The starting design is a 63-residue minibinder that rests two helices and a C-terminal loop against an alpha/beta hydrolase or acyltransferase from Litoreibacter.

Starting binder: DDDDDDDFEGLNEFFLSLHDFLKEVFKDNPDLTIDEVIEIIRDFADDNGYDFDNIDFVRHIFF

Target: MVRSYLLPGFLITALAACSAAVGSQDTAFSEGERGQILDVNGTQVHAVVEGSGPDLILFHGAGGSHRDFTFSMVDKLKDDFRVVVFDRPGHGLTERIDARAGDGESLAEQADLLHSAAEMLNVSNAIVAGQSFGGALALNYTLRHPDDVAGVVAISAVSNPWPGELDAWYRVNGTWLGQNVLIPIISVFATRNRVEGTLEGVFEPDPVPPGYIDHIGVDLATRPTQLRANVQQINRLLGDVKAQVGQYDQIDVPLEIIHGTADSTVPFDVHADPLSTQVKGARLTVLEGTGHMPHHAEEAQVVEAIRRAAKRAGLL

A model of the two together, with the target as the first chain:
């Protein structure tokens, strides 16, 4: 049966093959990739575990992976900490959570999955640090599993509800048409140059570090499975944050907040500023003129914030 | 015509109007291939004054 939009000379099988091939391969542990795969009740979770000392968990931001931390910061921390870097559900080498196992990838579902993985790694009494989305997750993890957390580090963290609607890019790509049609197209057109331009915008006013894009891996970051997961997780994030923000006064451990004043992705005034007054043990480090990526642009200060959290917790 | 002016409100309008357009297209044509959809999106962008090659499809892959 021929469709009215079957255009002569534009019959391309490559995108149909791309959709089928990519859709069949969600995540796979490749030889030579740092870390290990944990089977958490049928969900494969990827973790990089390096170093020795008190336990430190790192949660990456939206669209990222463990590679955001293995680029440099793990090497700066592993002499003082046993560093555990998780790939969040649907990111990097960690699988999506089966819908029959819960409500998909809410902050709570992600926190419970990764806490179970942390238990398999014998993590206890940990410093839990997260950047951006991963900061919201670090807060949720602490609220849900307080007996296992000794301190928290919120790096450019999403923490508080924000006004307005999500950018249409997220809202459209969250629809059935977005998930099943537009996301595969975006993956095909996500060239290195376009991804570099996006990263330059996220880092502004700070430069993207030399070698960062190649280390993160455009192919890993732009897989349809990761794009779908990221879009769906962002579309529910405001609701998840609204559900947790009223509980921040229950955080009884040290909290180090570190945030750039030039962050246009996660505004300081919406997130870090109110968070600093919602947690009794909060300490705020203000990075004047720094953008959304202080764990790269001001790495020494972020490492020091992590060490400070551990010292305040009596672990260093 | 200026790519900087399209990065905020222009991109919002593009994605919202594209979504509404594609809903109507798929009503009449439920079995389009991805390549056919790409050409339809390219034509839609051209018809509505957008430069398809400069649309930031990867705008929010990092948060």
């Amino acid at each position: 049966m021929v469709r009215s939009y079957l255009l002569p000379g534009f019959l391309i099988t490559a995108l149909a093959a791309c959709s089928a091939a990519v859709g069949s391969q969600d995540t796979a542990f490749s030889e030579g990739e740092r870390g290990q795969i944990l089977d958490v009740n049928g969900t494969q979770v990827h973790a990089v575990v390096e170093g020795s000392g008190p336990d430190l968990i790192l949660f990456h931001g939206a669209g990222g992976s463990h590679r955001d931390f293995t680029f440099s910061m793990v090497d700066k921390l592993k002499d003082d900490f046993r560093v555990v870097v998780f790939d969040r559900p649907g990111h990097g080498l960690t699988e999506r959570i089966d819908a029959r196992a819960g409500d998909g990838e809410s902050l709570a579902e992600q926190a419970d999955l990764l806490h179970s993985a942390a238990e398999m790694l014998n993590v206890s009494n940990a410093i839990v640090a997260g950047q951006s989305f991963g900061g919201a997750l670090a807060l949720n993890y602490t609220l849900r599993h307080p007996d296992d957390v000794a301190g928290v580090v919120a790096i450019s963290a999403v923490s508080n509800p924000w006004p307005g609607e999500l950018d249409a890019w997220y809202r459209v790509n969250g629809t059935w048409l977005g998930q099943n049609v537009l996301i595969p197209i975006i993956s095909v057109f996500a060239t290195r140059n376009r991804v570099e331009g996006t990263l330059e915008g996220v880092f502004e006013p700070d430069p993207v570090p030399p070698g960062y894009i190649d280390h993160i891996g455009v192919d890993l970051a732009t897989r349809p499975t990761q794009l779908r997961a990221n879009v769906q997780q962002i579309n529910r994030l405001l609701g998840d944050v609204k559900a947790q923000v009223g509980q921040y006064d229950q955080i009884d451990v040290p909290l180090e907040i570190i945030h750039g004043t030039a962050d246009s992705t996660v505004p300081f005034d919406v997130h870090a500023d109110p968070l600093s007054t919602q947690v009794k043990g909060a300490r705020l480090t203000v990075l004047e003129g720094t953008g959304h990526m202080p764990h790269h642009a001001e790495e020494a200060q972020v490492v020091e914030a992590i060490r400070r959290a551990a010292k305040r917790a009596g672990l260093l | 015509d200026d790519d900087d002016d399209d990065d905020f409100e222009g991109l919002n309008e593009f994605f919202l109007s594209l979504h509404d357009f594609l809903k109507e297209v798929f009503k009449d044509n439920p079995d389009l291939t991805i390549d056919e959809v790409i050409e339809i999106i390219r034509d839609f962008a051209d018809d509505n004054g957008y430069d398809f090659d400069n649309i930031d499809f990867v705008r929010h892959i990092f948060f």

The binder's first helix lies along target A168, W169, V172 and L177, and its second meets target V181, I185 and F189. The loop runs past target D167 and W169 and ends at target A62. All structures and binding effects here are inferred by computation, not observed. Each step mutates the parent sequence, meaning the best binder so far.

Problem: Binder loop residue D53 only grazes target R194. Is binding preserved in the D53→R variant?

Solution: No, predicted binding is reduced, and the mutation is dropped. The variant cannot be placed reliably, so repulsion between the two arginines is only a plausible explanation.

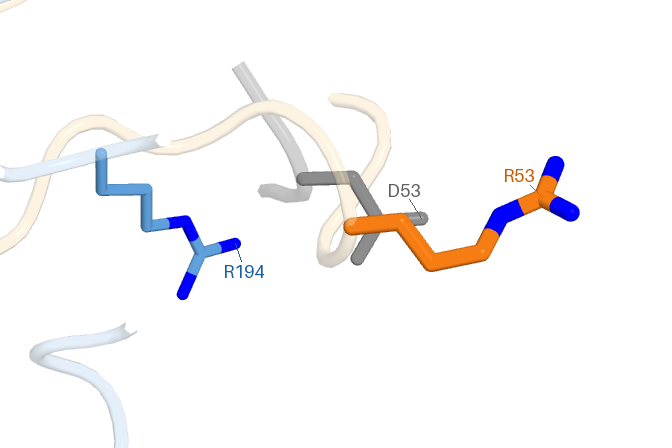
D53→R near target R194, with the old side chain gray, the new one orange and the target residue blue. The close-ups each come from a single predicted structure, whose polar contacts are dashed; the text goes by what most predictions agree on, which may be fewer bonds.

Problem: Binder loop residue I61 nestles against target W169, V195 and L227. Should I expect I61→V to leave binding intact, or change it?

Solution: Expect it to stay intact, with no change of parent sequence. Valine keeps target W169 and L227 and trades V195 for T222, while binder H60 loses its backbone hydrogen bond to target Y170. A slightly smaller branched side chain seems tolerable.

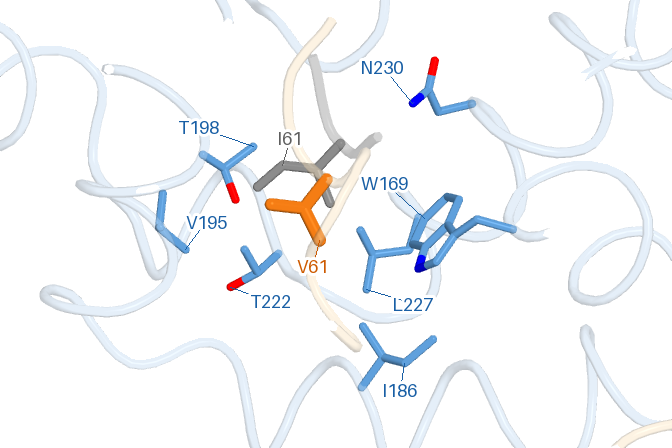
I61→V among target W169, V195, T222 and L227.

Problem: The binder's terminal F63 forms a backbone-to-backbone hydrogen bond with target A62. Would you expect F63→G to destabilise the complex?

Solution: Yes, the complex is predicted to be destabilised, so F63 stays. No dependable arrangement emerges. Glycine can make the same backbone bond, but the ring may be needed to hold the chain end in place.

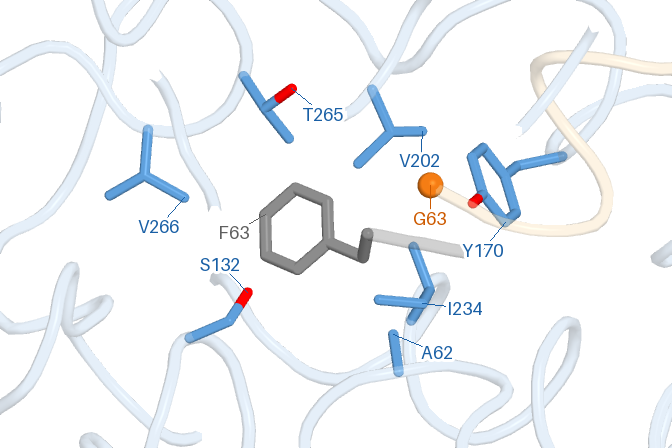
F63→G near target A62, S132, I234 and T265.

Problem: I34, in the binder's second helix, touches target I185, and binder I61 meets target W169, V195 and L227. Is binding preserved in I34→F/I61→M?

Solution: No, it is predicted to be reduced, and both mutations are discarded. The binder's placement is uncertain. Both replacements remain hydrophobic, which suggests a problem of shape, but neither can be singled out.

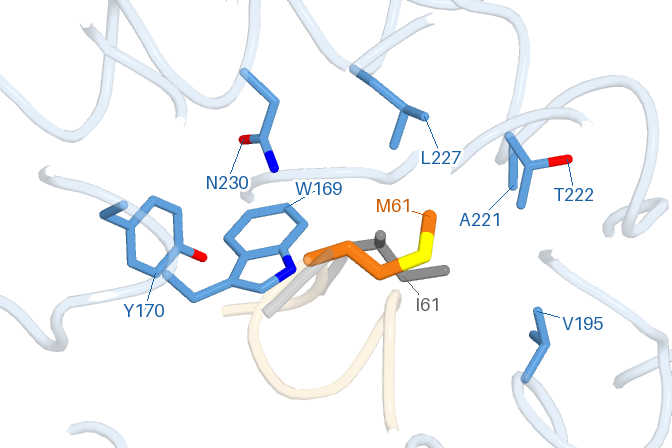
I61→M among target W169, V195 and L227.

Problem: L16, in the binder's first helix, rests on target A168. Should I expect L16→F to leave binding intact, or change it?

Solution: It leaves modelled binding intact, and the parent sequence keeps leucine. The ring reaches target R171 and V172 as well as A168, so broader contact does not automatically help.

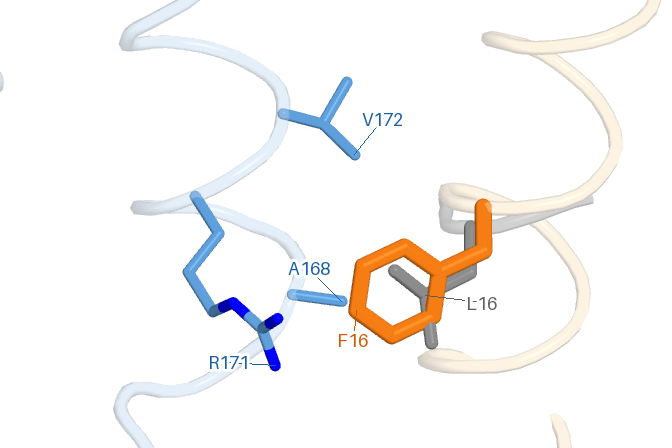
L16→F beside target A168, R171 and V172.

Problem: Binder loop residue V58 contacts target A190 and R194, and its backbone hydrogen-bonds to target T198. Would you expect V58→M to destabilise the complex?

Solution: No, predicted stability stays about the same, and the mutation is not kept. Methionine retains target A190 and R194 and adds I186 and F189. The T198 bond disappears, however, and binder F15 leaves target V172, so gains and losses may cancel.

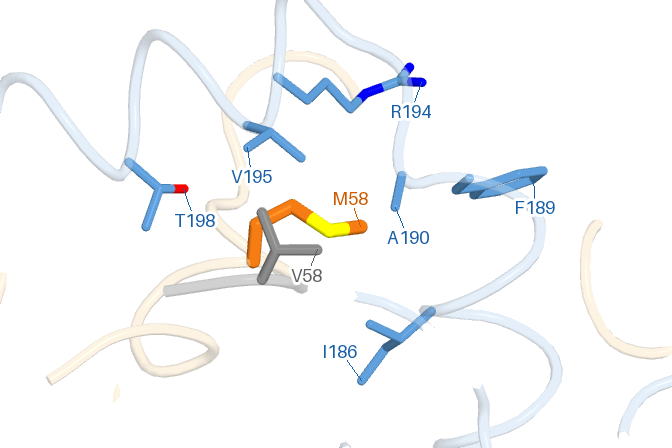
V58→M near target I186, F189, A190 and R194.

Problem: Binder L16 still sits against target A168. Is binding preserved in the L16→M variant?

Solution: Yes, it is essentially preserved in the prediction, and leucine remains. Methionine touches the same alanine, while binder F15 loses target V172. This position seems to accept several hydrophobic shapes.

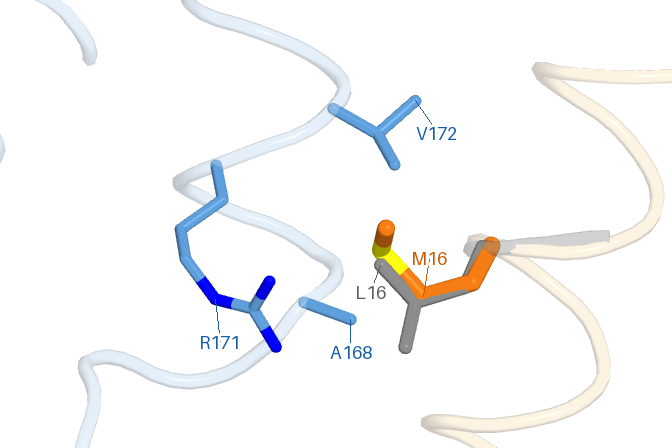
L16→M beside target A168, R171 and V172.

Problem: Binder I34 leans on target I185, and binder F63 bonds to the backbone of target A62. Should I expect I34→L/F63→R to leave binding intact, or change it?

Solution: Expect a change, much for the worse, so the pair is rejected. There is no trustworthy geometry to inspect. Placing a charge in largely nonpolar surroundings could be costly, but this step cannot separate that from the altered branching at binder position 34.

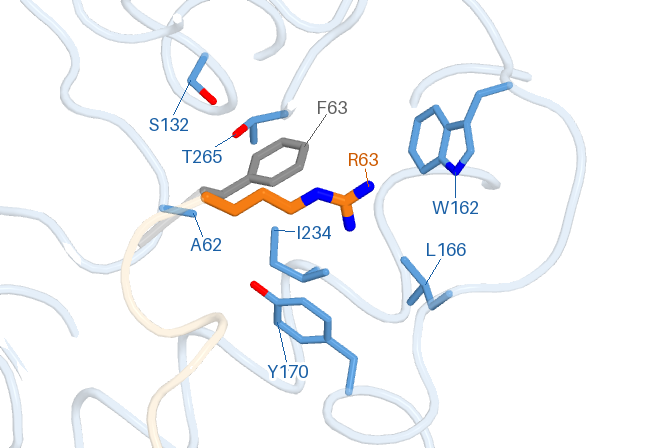
F63→R near target A62, W162, Y170 and I234.

Problem: Binder loop residue H60 lies against target D167, W169 and Y170, hydrogen-bonding to D167 and, through its backbone, to Y170. Would you expect H60→G to destabilise the complex?

Solution: No, the complex is predicted to be stabilised, and G60 enters the parent sequence. Only the backbone bond to target Y170 survives here, while binder F15 loses target V172 and binder I61 loses target W169. These losses do not explain the gain; perhaps glycine lets the loop turn with less strain.

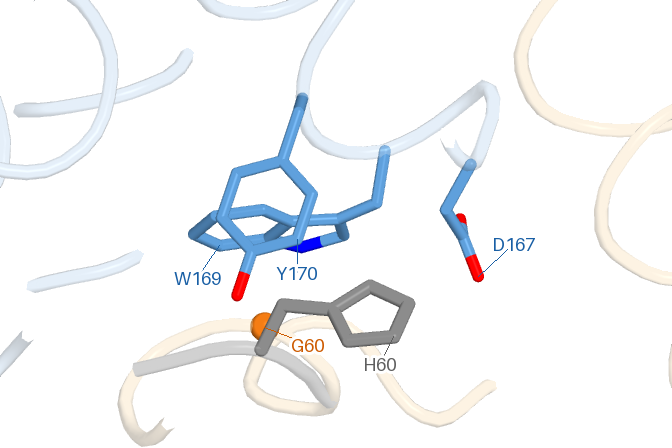
H60→G beside target D167, W169 and Y170.

Problem: N12, in the binder's first helix, touches target A168 and hydrogen-bonds to its backbone. Is binding preserved in the N12→D variant?

Solution: No, computed binding is reduced, so N12 stays. Aspartate still touches target A168 but lacks asparagine's hydrogen-bond donor, and it brings a negative charge close to target D167. Both effects probably contribute.

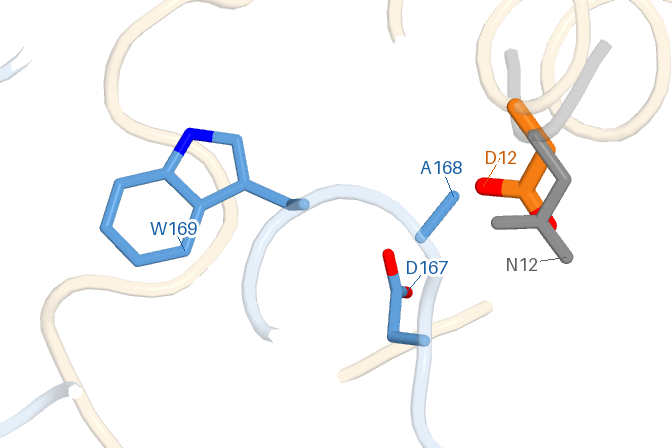
N12→D near target D167, A168 and W169.

Problem: Binder L16 contacts target A168, while binder loop residue D56 brushes target W169 and T198. Should I expect L16→M/D56→E to leave binding intact, or change it?

Solution: It changes predicted binding for the worse, and neither mutation is kept. Methionine stays on target A168, glutamate skims only target W169, and binder D53 gains a backbone hydrogen bond to target R194. The contacts offer no clear cause. Suspicion falls on D56→E because L16→M alone is neutral, though in an earlier parent sequence.

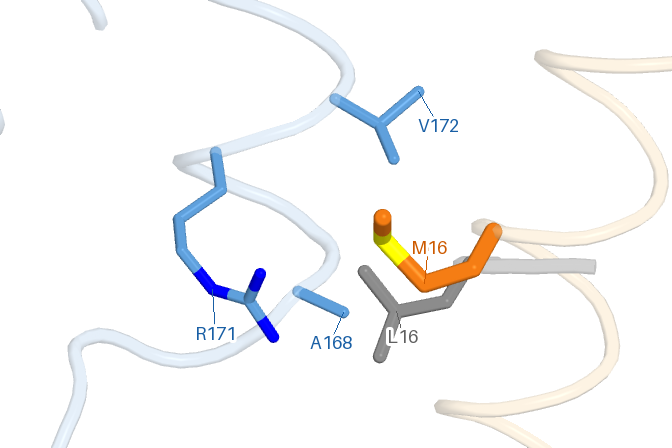
L16→M with target A168, R171 and V172.

Problem: Binder F63 now fits against target A62, I234 and T265, with backbone hydrogen bonds to target A62 and S132. Would you expect F63→R alone to destabilise the complex?

Solution: Yes, the modelled complex is destabilised, and phenylalanine is retained. Arginine gives up those interactions for a contact with target V202. Binder V58 loses its bond to target T198, although binder D53 and I61 pick up target R194 and W169, respectively. Together with the glycine result, this suggests that the site prefers a large nonpolar side chain.

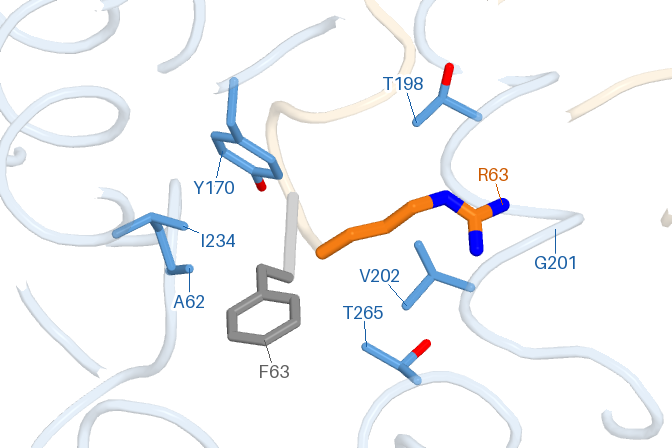
F63→R among target A62, V202, I234 and T265.

Problem: F15, in the binder's first helix, touches target W169, and V37, in its second, touches target I185. Is binding preserved in F15→W/V37→N?

Solution: Preserved and greatly improved, by prediction, so both mutations join the parent sequence. Tryptophan spans target A168, W169, V172, L182 and I186, and asparagine meets target V181. The binder shifts: its L22 moves from target L177 to L182, its K23 gains target L177, and its F26 moves from target V181 to W176. The larger ring plausibly fills a hydrophobic patch better, but the credit belongs to the pair.

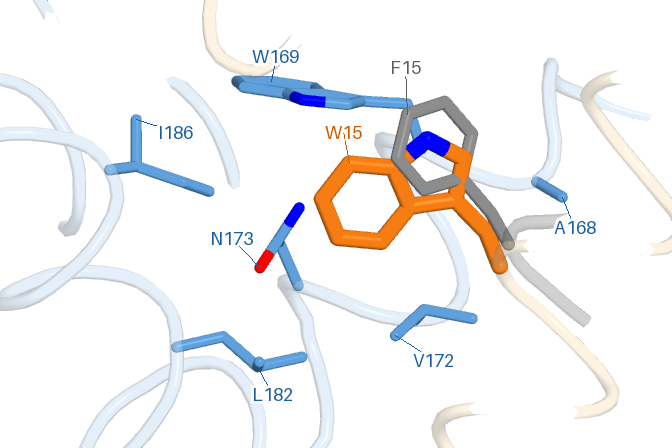
F15→W among target A168, W169, V172, L182 and I186.

Problem: F26, in the binder's first helix, lies against target W176 and L177. Should I expect F26→Y to leave binding intact, or change it?

Solution: Expect it to remain intact, and the parent sequence stands. Tyrosine keeps both contacts and adds target V181. The shared aromatic ring probably does the work, with little help from the hydroxyl.

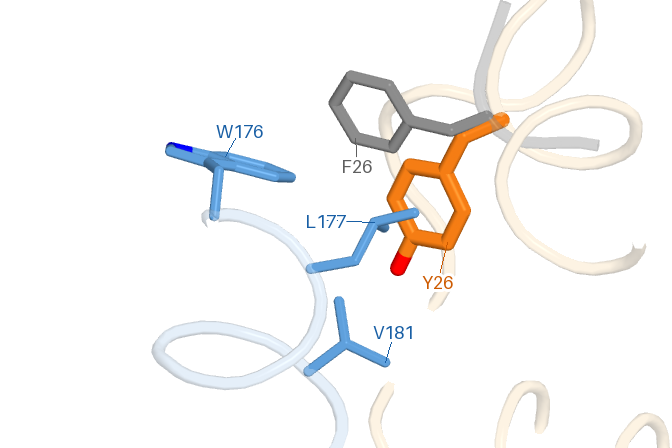
F26→Y beside target W176, L177 and V181.

Problem: Binder loop residue F57 presses against target I186 and F189, and its backbone hydrogen-bonds to target W169. Would you expect F57→V to destabilise the complex?

Solution: Yes, destabilisation is predicted, so F57 stays. The backbone bond survives but both hydrophobic contacts vanish, presumably because valine is too short to reach.

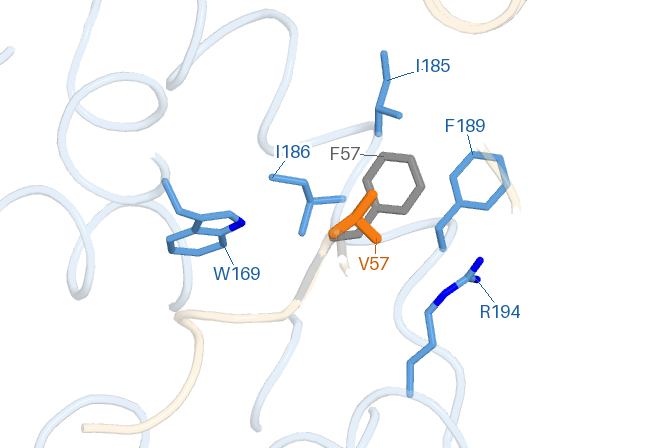
F57→V near target W169, I186 and F189.

Problem: F8, in the binder's N-terminal loop, makes only glancing contact with target D167. Is binding preserved in the F8→E variant?

Solution: Yes, computed binding is essentially preserved, and the mutation is not adopted. Glutamate sits near the like charge of target D167, but a peripheral loop may be mobile or solvated enough to soften the repulsion.

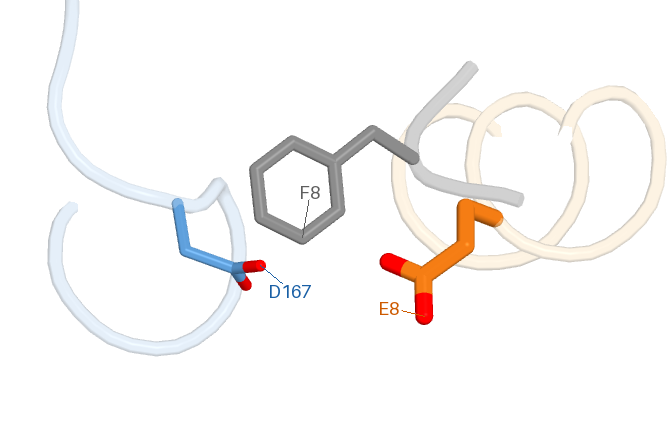
F8→E beside target D167.

Problem: Binder V58 now touches target A190, R194 and V195, with its backbone bonded to target T198. Should I expect V58→T to leave binding intact, or change it?

Solution: It changes predicted binding for the better, and T58 is kept. Threonine retains target A190 and the backbone bond, adding hydrogen bonds to target T198 and the backbone of target R194. Its hydroxyl, on a valine-sized frame, apparently outweighs two losses at target A168: the hydrogen bond from binder N12 and the contact with binder W15.

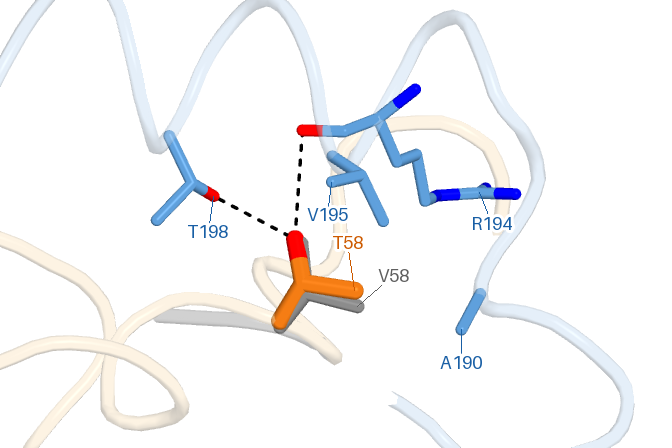
V58→T among target A190, R194, V195 and T198.

The best design overall carries F15→W/V37→N/V58→T/H60→G. It is predicted to bind far better than the start, with a confidently modelled interface.

Final binder: DDDDDDDFEGLNEFWLSLHDFLKEVFKDNPDLTIDENIEIIRDFADDNGYDFDNIDFTRGIFF

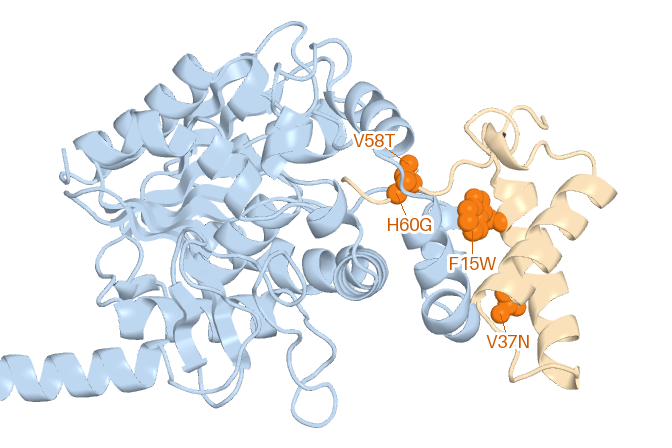
The whole final complex, with the target pale blue, the binder pale orange and side chains that differ from the start as orange spheres.

The predictions favor binder helices that cover the target's hydrophobic surface from W169 to F189, with tryptophan at binder position 15 accompanied by asparagine at 37. Binder position 16 accepts leucine, methionine or phenylalanine, and 26 accepts phenylalanine or tyrosine.

In the binder's loop, they favor phenylalanine at 57 against target I186 and F189, a small hydrogen-bonding threonine at 58, glycine at 60 and a branched hydrophobic residue at 61. Phenylalanine at 63 anchors the end near target A62, I234 and T265. Binder R59 forms a salt bridge with target D167 and binder F62 lies against target V195, L199 and I216, though neither is tested.

They disfavor removing the rings at binder positions 57 or 63, arginine at 53, and aspartate at 12 beside target D167. Replacing binder I34 or lengthening D56 also warrants caution, although that evidence comes only from paired mutations.